The target is large ribosomal subunit protein uL13 from a Candidatus Woesearchaeota archaeon.

Target sequence: MVTIDATGLIAGRLASYAAKQALLGKTVMIINAEKAVISGDVRRTINEAKYKKFVRGVPRKGPYYSKMPDRYLRRIIRGMLPKTVRGRTAFGRIKCFIGTPAEIGGEAITLPEANASKLPNLQRITIGKLCTELGGKHYG

Starting minibinder: MSEEEREAYVAKIREEFEKLYDPERGTYEEFEEVIKKLYRKALEDGLTASEAIDLLDEALSETAMKLWGMSDDEFYDFLMMKMDELEEELQ

The predicted pose of the binder on its target:
Amino acid sequence: MVTIDATGLIAGRLASYAAKQALLGKTVMIINAEKAVISGDVRRTINEAKYKKFVRGVPRKGPYYSKMPDRYLRRIIRGMLPKTVRGRTAFGRIKCFIGTPAEIGGEAITLPEANASKLPNLQRITIGKLCTELGGKHYG
Amino acid sequence: MSEEEREAYVAKIREEFEKLYDPERGTYEEFEEVIKKLYRKALEDGLTASEAIDLLDEALSETAMKLWGMSDDEFYDFLMMKMDELEEELQ
């Protein structure tokens, strides 16, 4: 089992690591999901997420972006897993949390190579703020 | 949840779905309401939202494709949307 603190980590890099660990058979727990960051053009990211959230009234129109940060992050991870029984089994090993659940008994690790401080520019938004823009709660 | 418990719950979901939904006559709106009813049951049984989503995905993905033409990703996203909606209704 590995527990990862998502604070300040680039969501895509965190998600690649989590998917790889789950494919190796490890249970992956990710805490502080709301504090992971989406890199890139912040305004475009918000607009894409709002578009799919607010124009979906039919069964499909591309990815649904949850206003719950733990589900948002877990959906990113799902997209990095193979669409096979093996990938679905690995996905079941991944658990994401808003904040730090009290029952987490081990030490959380961080991933220095995924830290947003490694980005060459300042264009970023946390998953928590993005979810708030989608109509979700303010996350601390 | 063990593999055996997962398989048993998946079978339970399929059985309950067949009691609640007629694929020959049911509407899409009725399908949505049955999904939410199955979610309420799963939450009452002590499952997390993520567990409930994953179990309904396994149990009903083929049915969703046959009834509505939903791909695996479309049905998973539909399931997330309905859980978000259910939780808003429960607040």
């Amino acid at each position: 089992m590995v527990t990862i603190d998502a604070t300040g980590l680039i969501a895509g890099r965190l998600a690649s690591y989590a998917a790889k660990q789950a494919l190796l058979g490890k249970t992956v727990m990710i805490i502080n999901a709301e504090k992971a960051v989406i890199s890139g053009d912040v305004r475009r990211t918000i607009n894409e997420a709002k578009y799919k959230k607010f124009v979906r009234g039919v069964p499909r129109k591309g990815p649904y972006y949850s206003k719950m940060p733990d589900r948002y992050l877990r959906r990113i991870i799902r997209g990095m897993l193979p669409k096979t029984v093996r990938g679905r089994t690995a996905f079941g090993r991944i658990k994401c949390f808003i904040g730090t659940p009290a029952e987490i008994g081990g030490e959380a690790i961080t991933l220095p190579e995924a830290n947003a401080s490694k980005l060459p520019n300042l264009q970023r938004i946390t998953i928590g703020k993005l979810c708030t823009e989608l109509g979700g709660k303010h996350y601390g | 949840m063990s593999e055996e418990e997962r398989e048993a719950y998946v079978a339970k979901i399929r059985e309950e779905f067949e009691k609640l939904y007629d694929p020959e006559r049911g509407t899409y709106e009725e399908f949505e309401e049955v999904i939410k009813k199955l979610y309420r049951k799963a939450l009452e049984d002590g499952l997390t939202a993520s567990e409930a989503i994953d179990l309904l995905d396994e149990a009903l993905s083929e049915t969703a494709m046959k009834l509505w033409g939903m791909s695996d990703d479309e049905f998973y996203d539909f399931l997330m949307m309905k859980m978000d909606e259910l939780e808003e209704e429960l607040q």

All structures and effects described here are computed predictions, and none has been confirmed by experiment.

## Step 1: Positions 49 and 81

What does Ala49→Asn/Met81→Leu do to the starting binder?

Result: The prediction is essentially unchanged, and the starting design remains the incumbent, the best so far. Position 49, in helix 3, only grazes target Arg71 with either side chain. In helix 4, Leu81 keeps methionine's packing against target Tyr64 and adds Phe54 and Pro59. Contacts come and go elsewhere, perhaps cancelling out.

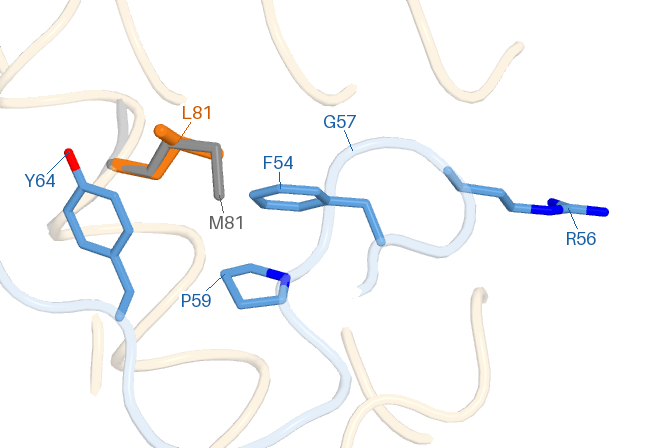
Met81→Leu, with the old side chain gray, the new one orange, and target residues including Phe54, Pro59 and Tyr64 blue. These views use one predicted model apiece and draw its polar contacts as dashes; the text goes by what most predictions agree on, which may be fewer bonds.

## Step 2: Positions 73 and 84

What happens when two helix 4 acids become neutral, in Asp73→Gln/Asp84→Gln?

Result: The predicted effect is strongly negative. Asp73 forms salt bridges with target Arg78 and Lys83, while Asp84 pairs with target Arg71 and hydrogen-bonds to Tyr64 and Ser66. The variant cannot be placed reliably on the target. Losing charge against so basic a surface is a likely cause, though the two mutations cannot be separated.

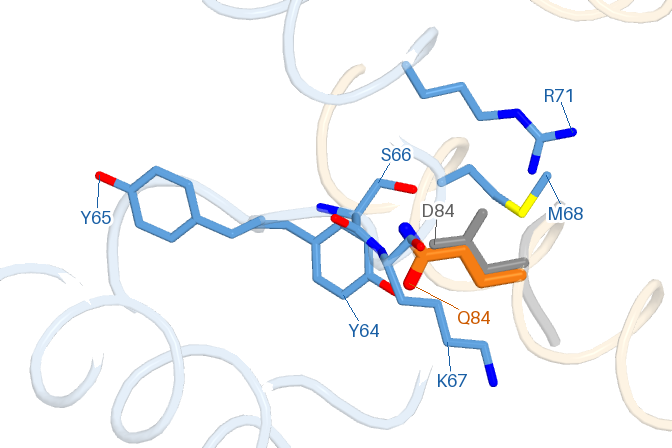
Asp84→Gln, laid onto the earlier design's pose, near target Tyr64, Ser66 and Arg71.

## Step 3: Position 87

How does Glu87→Met, further along helix 4, fare?

Result: It comes out ahead in the prediction and becomes the incumbent. The salt bridge to target Arg71 gives way to a glancing contact, which hardly explains a gain. The benefit may arise elsewhere: the backbones of binder Trp68 and Gly69 now hydrogen-bond to target Arg60, and binder Met81 reaches target Phe54.

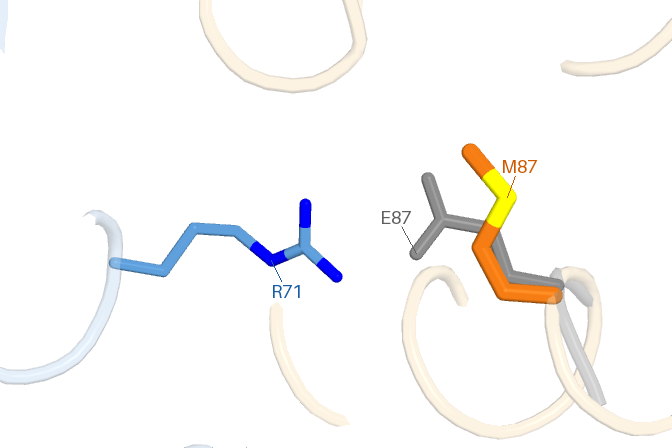
Glu87→Met beside target Arg71.

## Step 4: Position 76

What does a larger ring in helix 4, Tyr76→Trp, bring?

Result: The variant is expected to be a much weaker binder. Tyr76 hydrogen-bonds to target Arg74 and lies against Arg75, Arg78 and Phe91. Tryptophan retains only the last two, suggesting that its bulk fits poorly among the arginines.

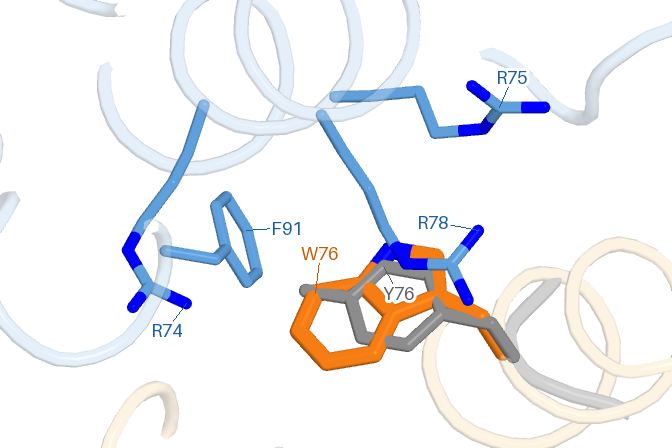
Tyr76→Trp among target Arg74, Arg75, Arg78 and Phe91.

## Step 5: Positions 54 and 73

What follows from Asp54→Met/Asp73→Glu?

Result: The pair falls far behind in the prediction. Glu73 preserves the salt bridges to target Arg78 and Lys83. Met54, in helix 3, touches target Phe91 and Gly92 but loses aspartate's bridge to Arg74. That loss is the natural suspect, although neither mutation is tested alone.

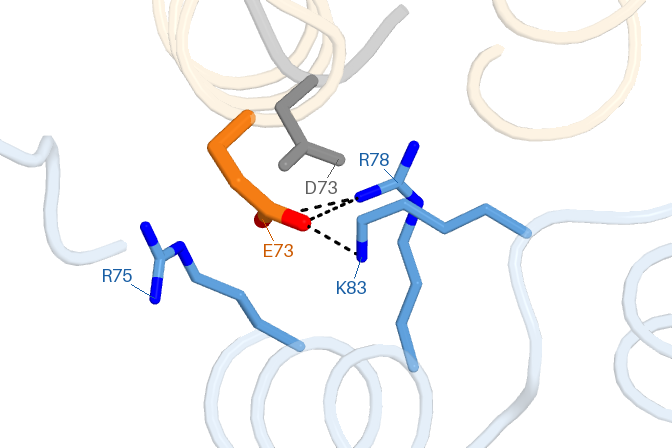
Asp73→Glu with target Arg75, Arg78 and Lys83.

## Step 6: Position 73

How does Asp73→Asn, which keeps the shape without the charge, compare?

Result: The predicted effect is negative. Salt bridges to target Arg78 and Lys83 are reduced to a hydrogen bond with Arg78. Since the side chains are nearly the same size, charge is probably what matters here.

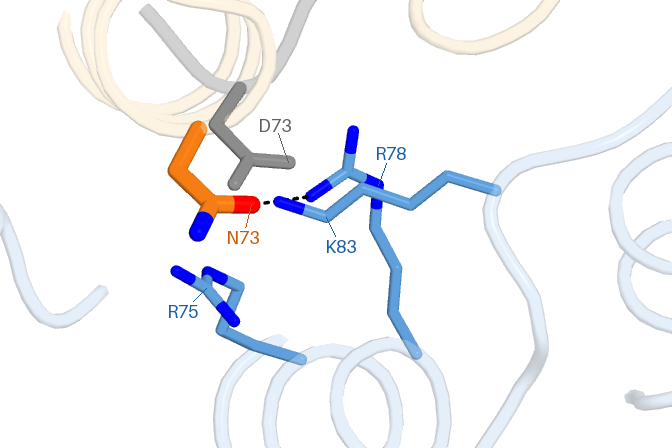
Asp73→Asn near target Arg75, Arg78 and Lys83.

## Step 7: Position 74

What about an aromatic ring early in helix 4, with Glu74→Tyr?

Result: A weaker binder is expected. Tyrosine lies along the target loop of Val58, Pro59 and Arg60, but glutamate's salt bridge to Arg60 disappears, as do the binder's backbone hydrogen bonds to that arginine. The added packing apparently does not repay these losses.

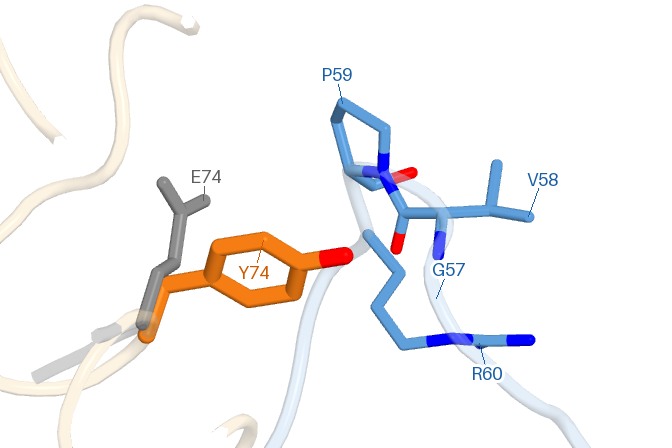
Glu74→Tyr beside target Val58, Pro59 and Arg60.

## Step 8: Positions 76 and 84

Where does Tyr76→Phe/Asp84→Ala leave the design?

Result: It lands far behind in the prediction, with no dependable bound arrangement. Phenylalanine lacks the hydroxyl with which Tyr76 can hydrogen-bond to target Arg74. Alanine cannot reproduce the polar links from Asp84 to target Tyr64, Ser66, Arg71 and the Lys67 backbone. This step alone cannot say which loss matters.

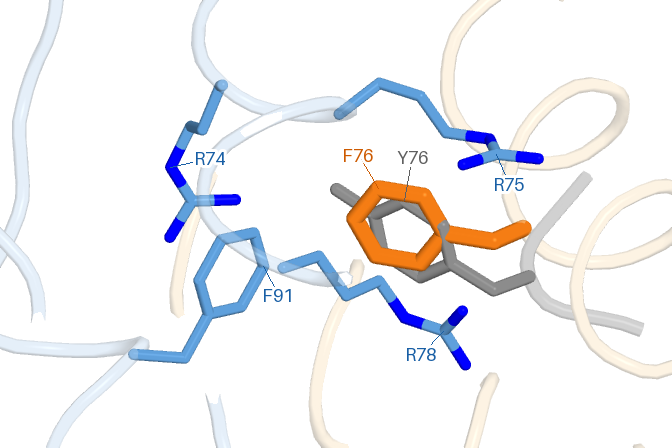
Tyr76→Phe with target Arg74, Arg75, Arg78 and Phe91.

## Step 9: Positions 81 and 87

What comes of Met81→Gln/Met87→Glu, which restores the original residue at 87?

Result: The predicted effect is positive, and both mutations carry forward. Glu87 regains its salt bridge to target Arg71. Gln81 rests on target Tyr64, giving up methionine's contacts with Phe54 and Pro59. The new incumbent differs from the start only by Gln81, so glutamine accounts for its lead over the start, though the contacts do not show why.

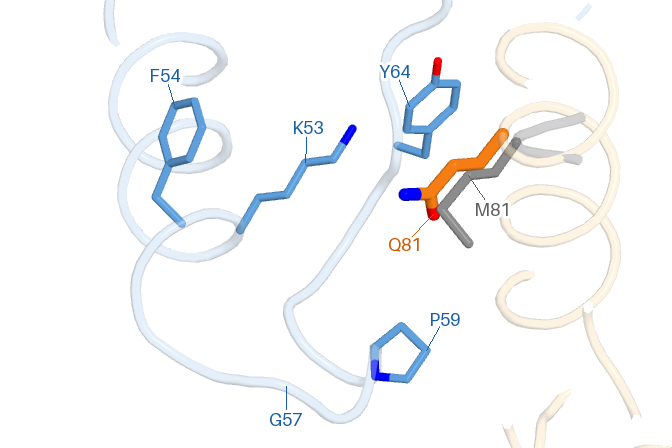
Met81→Gln near target Phe54, Pro59 and Tyr64.

## Step 10: Position 76

How does Tyr76→Trp behave in this incumbent?

Result: Again the predicted effect is strongly negative. This time tryptophan keeps the packing against target Arg75, Arg78 and Phe91, losing only the hydrogen bond to Arg74. Either that bond or the ring's fit could be responsible.

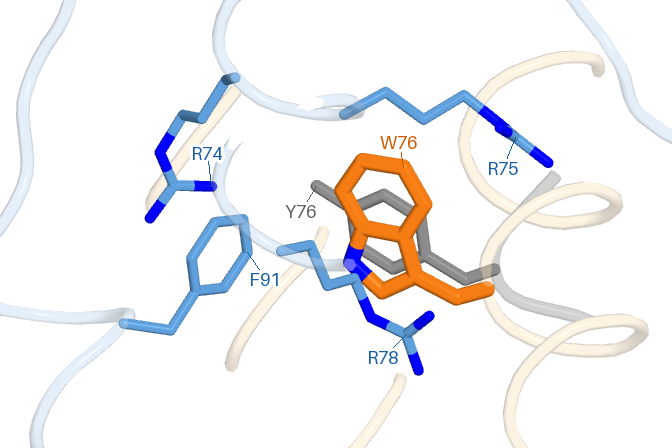
Tyr76→Trp beside target Arg74, Arg75, Arg78 and Phe91.

## Step 11: Position 74

What is the effect of swapping acid for amide in Glu74→Gln?

Result: The variant comes out behind in the prediction. Gln74 touches target Pro59, and the salt bridge to target Arg60 is gone. Tyrosine forfeits the same bridge, so both mutations point to a preference for negative charge.

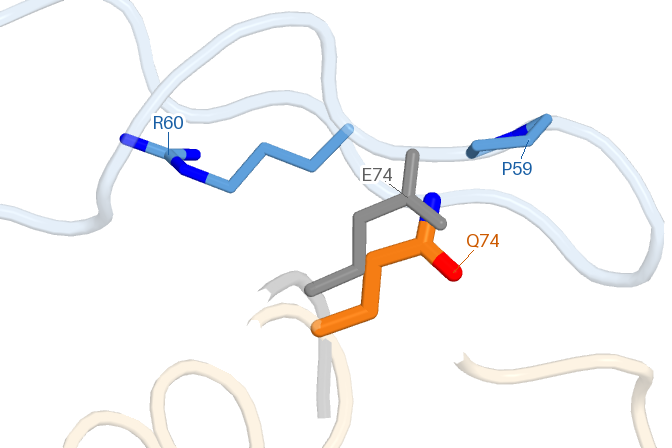
Glu74→Gln with target Pro59 and Arg60.

## Step 12: Position 54

How does the binder respond to Asp54→Gln in helix 3?

Result: It is expected to bind far more weakly, and its position on the target becomes uncertain. Asp54 pairs with target Arg74 and rests against Phe91. Glutamine, like methionine in step 5, cannot form that salt bridge, which suggests that it anchors the interface.

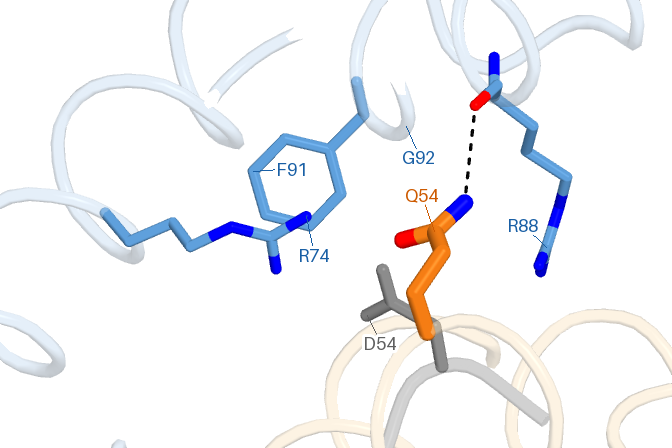
Asp54→Gln near target Arg74, Arg88, Phe91 and Gly92.

## Step 13: Positions 27 and 76

What do a loop mutation and a helix mutation, Thr27→Ser/Tyr76→Leu, do together?

Result: They put the design far behind in the prediction, and no trustworthy complex emerges. Binder Thr27 has no consistent contact with the target, whereas Tyr76 engages target Arg74, Arg75, Arg78 and Phe91. Suspicion falls on leucine, but a paired change cannot prove it.

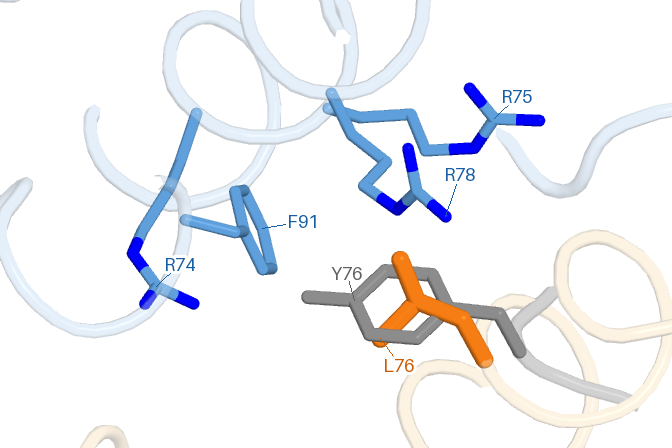
Tyr76→Leu among target Arg74, Arg75, Arg78 and Phe91.

## Step 14: Position 76

What does Tyr76→Leu do by itself?

Result: The predicted effect is strongly negative, again without a reliable placement. Leucine is therefore sufficient for a large loss. Its short, branched side chain probably cannot replace a flat ring against the target's arginines and Phe91.

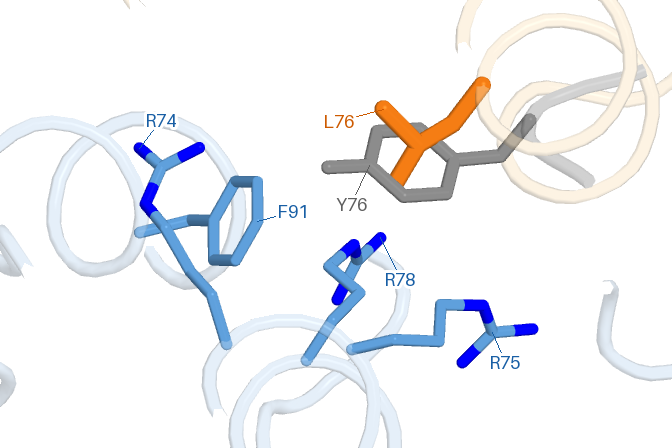
Tyr76→Leu with target Arg74, Arg75, Arg78 and Phe91.

## Step 15: Position 50

What happens when Ser50→Asp adds an acid to helix 3?

Result: The variant is expected to be a stronger binder and takes over as incumbent. Serine only brushes target Arg74, while aspartate packs against it and forms a salt bridge. Binder Asp54 already pairs with this arginine, whose broad charged group can plausibly serve both acids.

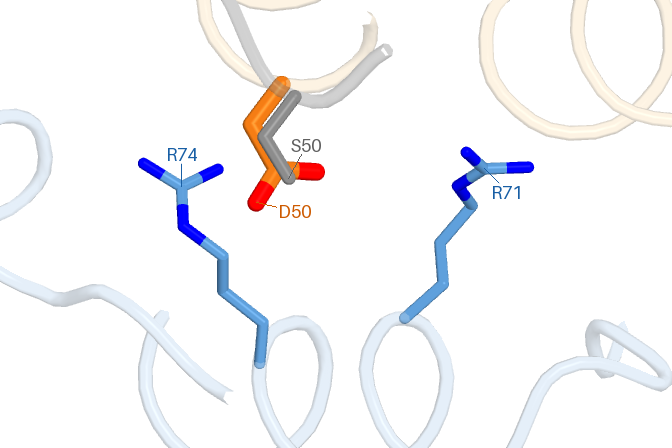
Ser50→Asp beside target Arg71 and Arg74.

## Step 16: Position 69

How does a large side chain in a binder loop, Gly69→Trp, fare?

Result: It trails the incumbent in the prediction. Neither residue holds a lasting contact with the target here, so the contacts offer no explanation. The loop may simply favor glycine's backbone freedom.

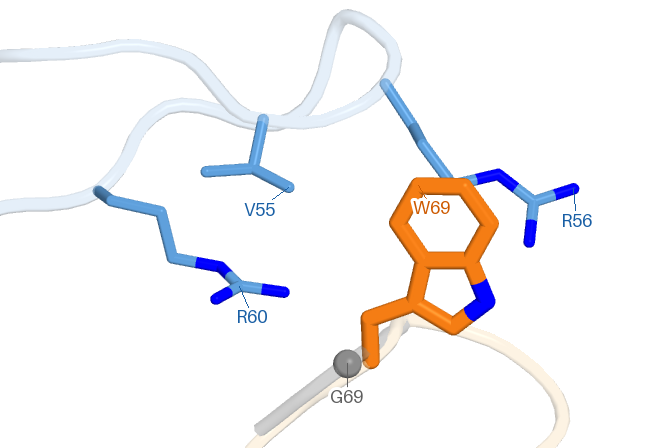
Gly69→Trp with target Val55, Arg56 and Arg60.

## Step 17: Position 76

What if only the hydroxyl is removed, by Tyr76→Phe?

Result: The prediction is about level, and the incumbent keeps tyrosine. Phenylalanine loses the hydrogen bond to target Arg74 but still packs against Arg75, Arg78 and Phe91. The bond thus seems dispensable. That points to bulk as tryptophan's problem and to Asp84→Ala as the trouble in step 8, although those designs lack Asp50.

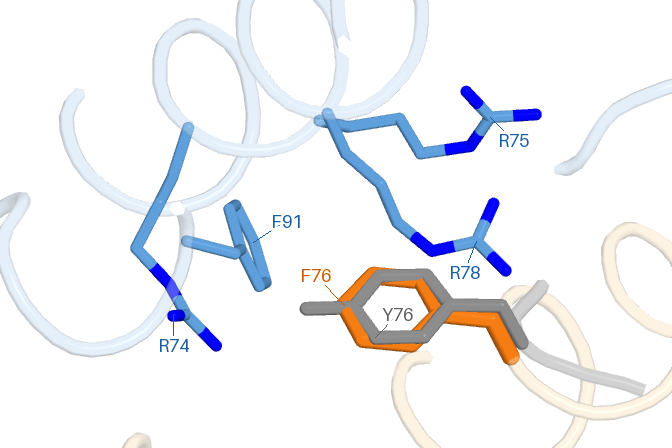
Tyr76→Phe among target Arg74, Arg75, Arg78 and Phe91.

## Step 18: Position 76

How does Tyr76→Leu compare now that binder Asp50 is present?

Result: A much weaker binder is still expected. Leucine keeps only the contact with target Arg78, and the nearby acids rearrange, with binder Asp73 trading target Arg78 for Arg75. Since phenylalanine is tolerated, the missing ring is the likely cause.

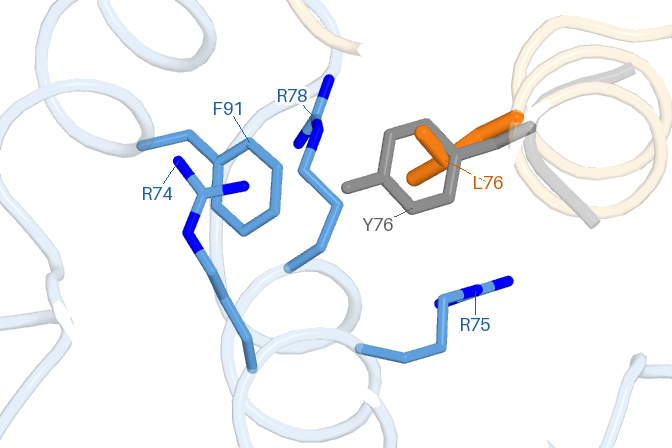
Tyr76→Leu beside target Arg74, Arg75, Arg78 and Phe91.

## Step 19: Positions 50 and 58

What does a more hydrophobic helix 3, from Asp50→Val/Glu58→Leu, yield?

Result: The pair comes out far behind in the prediction. Val50 still touches target Arg74 but loses the salt bridge. Leu58 reaches target Arg88, whereas Glu58 has no stable partner. The lost bridge probably contributes, in keeping with step 15, but each mutation's share is unknown.

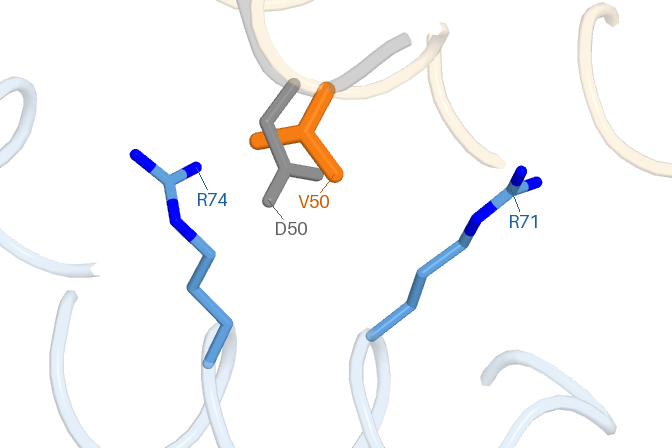
Asp50→Val near target Arg71 and Arg74.

## What the target wants

The best design overall is the incumbent from step 15. It carries Ser50→Asp/Met81→Gln and comes out far ahead of the start in the prediction, with a confidently modelled interface.

Final sequence: MSEEEREAYVAKIREEFEKLYDPERGTYEEFEEVIKKLYRKALEDGLTADEAIDLLDEALSETAMKLWGMSDDEFYDFLMQKMDELEEELQ

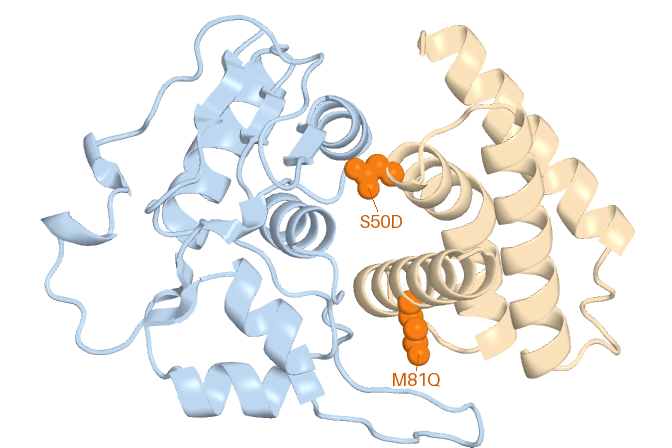
The final complex, with the target pale blue, the binder pale orange, and the side chains that differ from the start as orange spheres.

The predictions favor an acidic face on binder helices 3 and 4, matched to the target's arginines and lysines. Binder Asp50 and Asp54 share target Arg74, binder Asp73 meets target Arg78 and Lys83, and binder Glu74 can pair with target Arg60. Binder Asp84 links target Tyr64, Ser66 and Arg71 and looks important, though it is only ever changed alongside another residue. Binder Asp77, Met80 and Glu88 also contact the target but remain untested.

Amid these charges, binder position 76 does best with a single aromatic ring, tyrosine or phenylalanine, against target Arg75, Arg78 and Phe91. Glutamine is favored over methionine at 81, beside target Tyr64, while 87 can do without its acid.

The predictions argue against tryptophan or leucine at 76, tryptophan at loop position 69, and neutral replacements for the acids at 50, 54, 73, 74 and probably 84. At 50, 54 and 74, every variant that offers packing in place of the salt bridge comes out behind.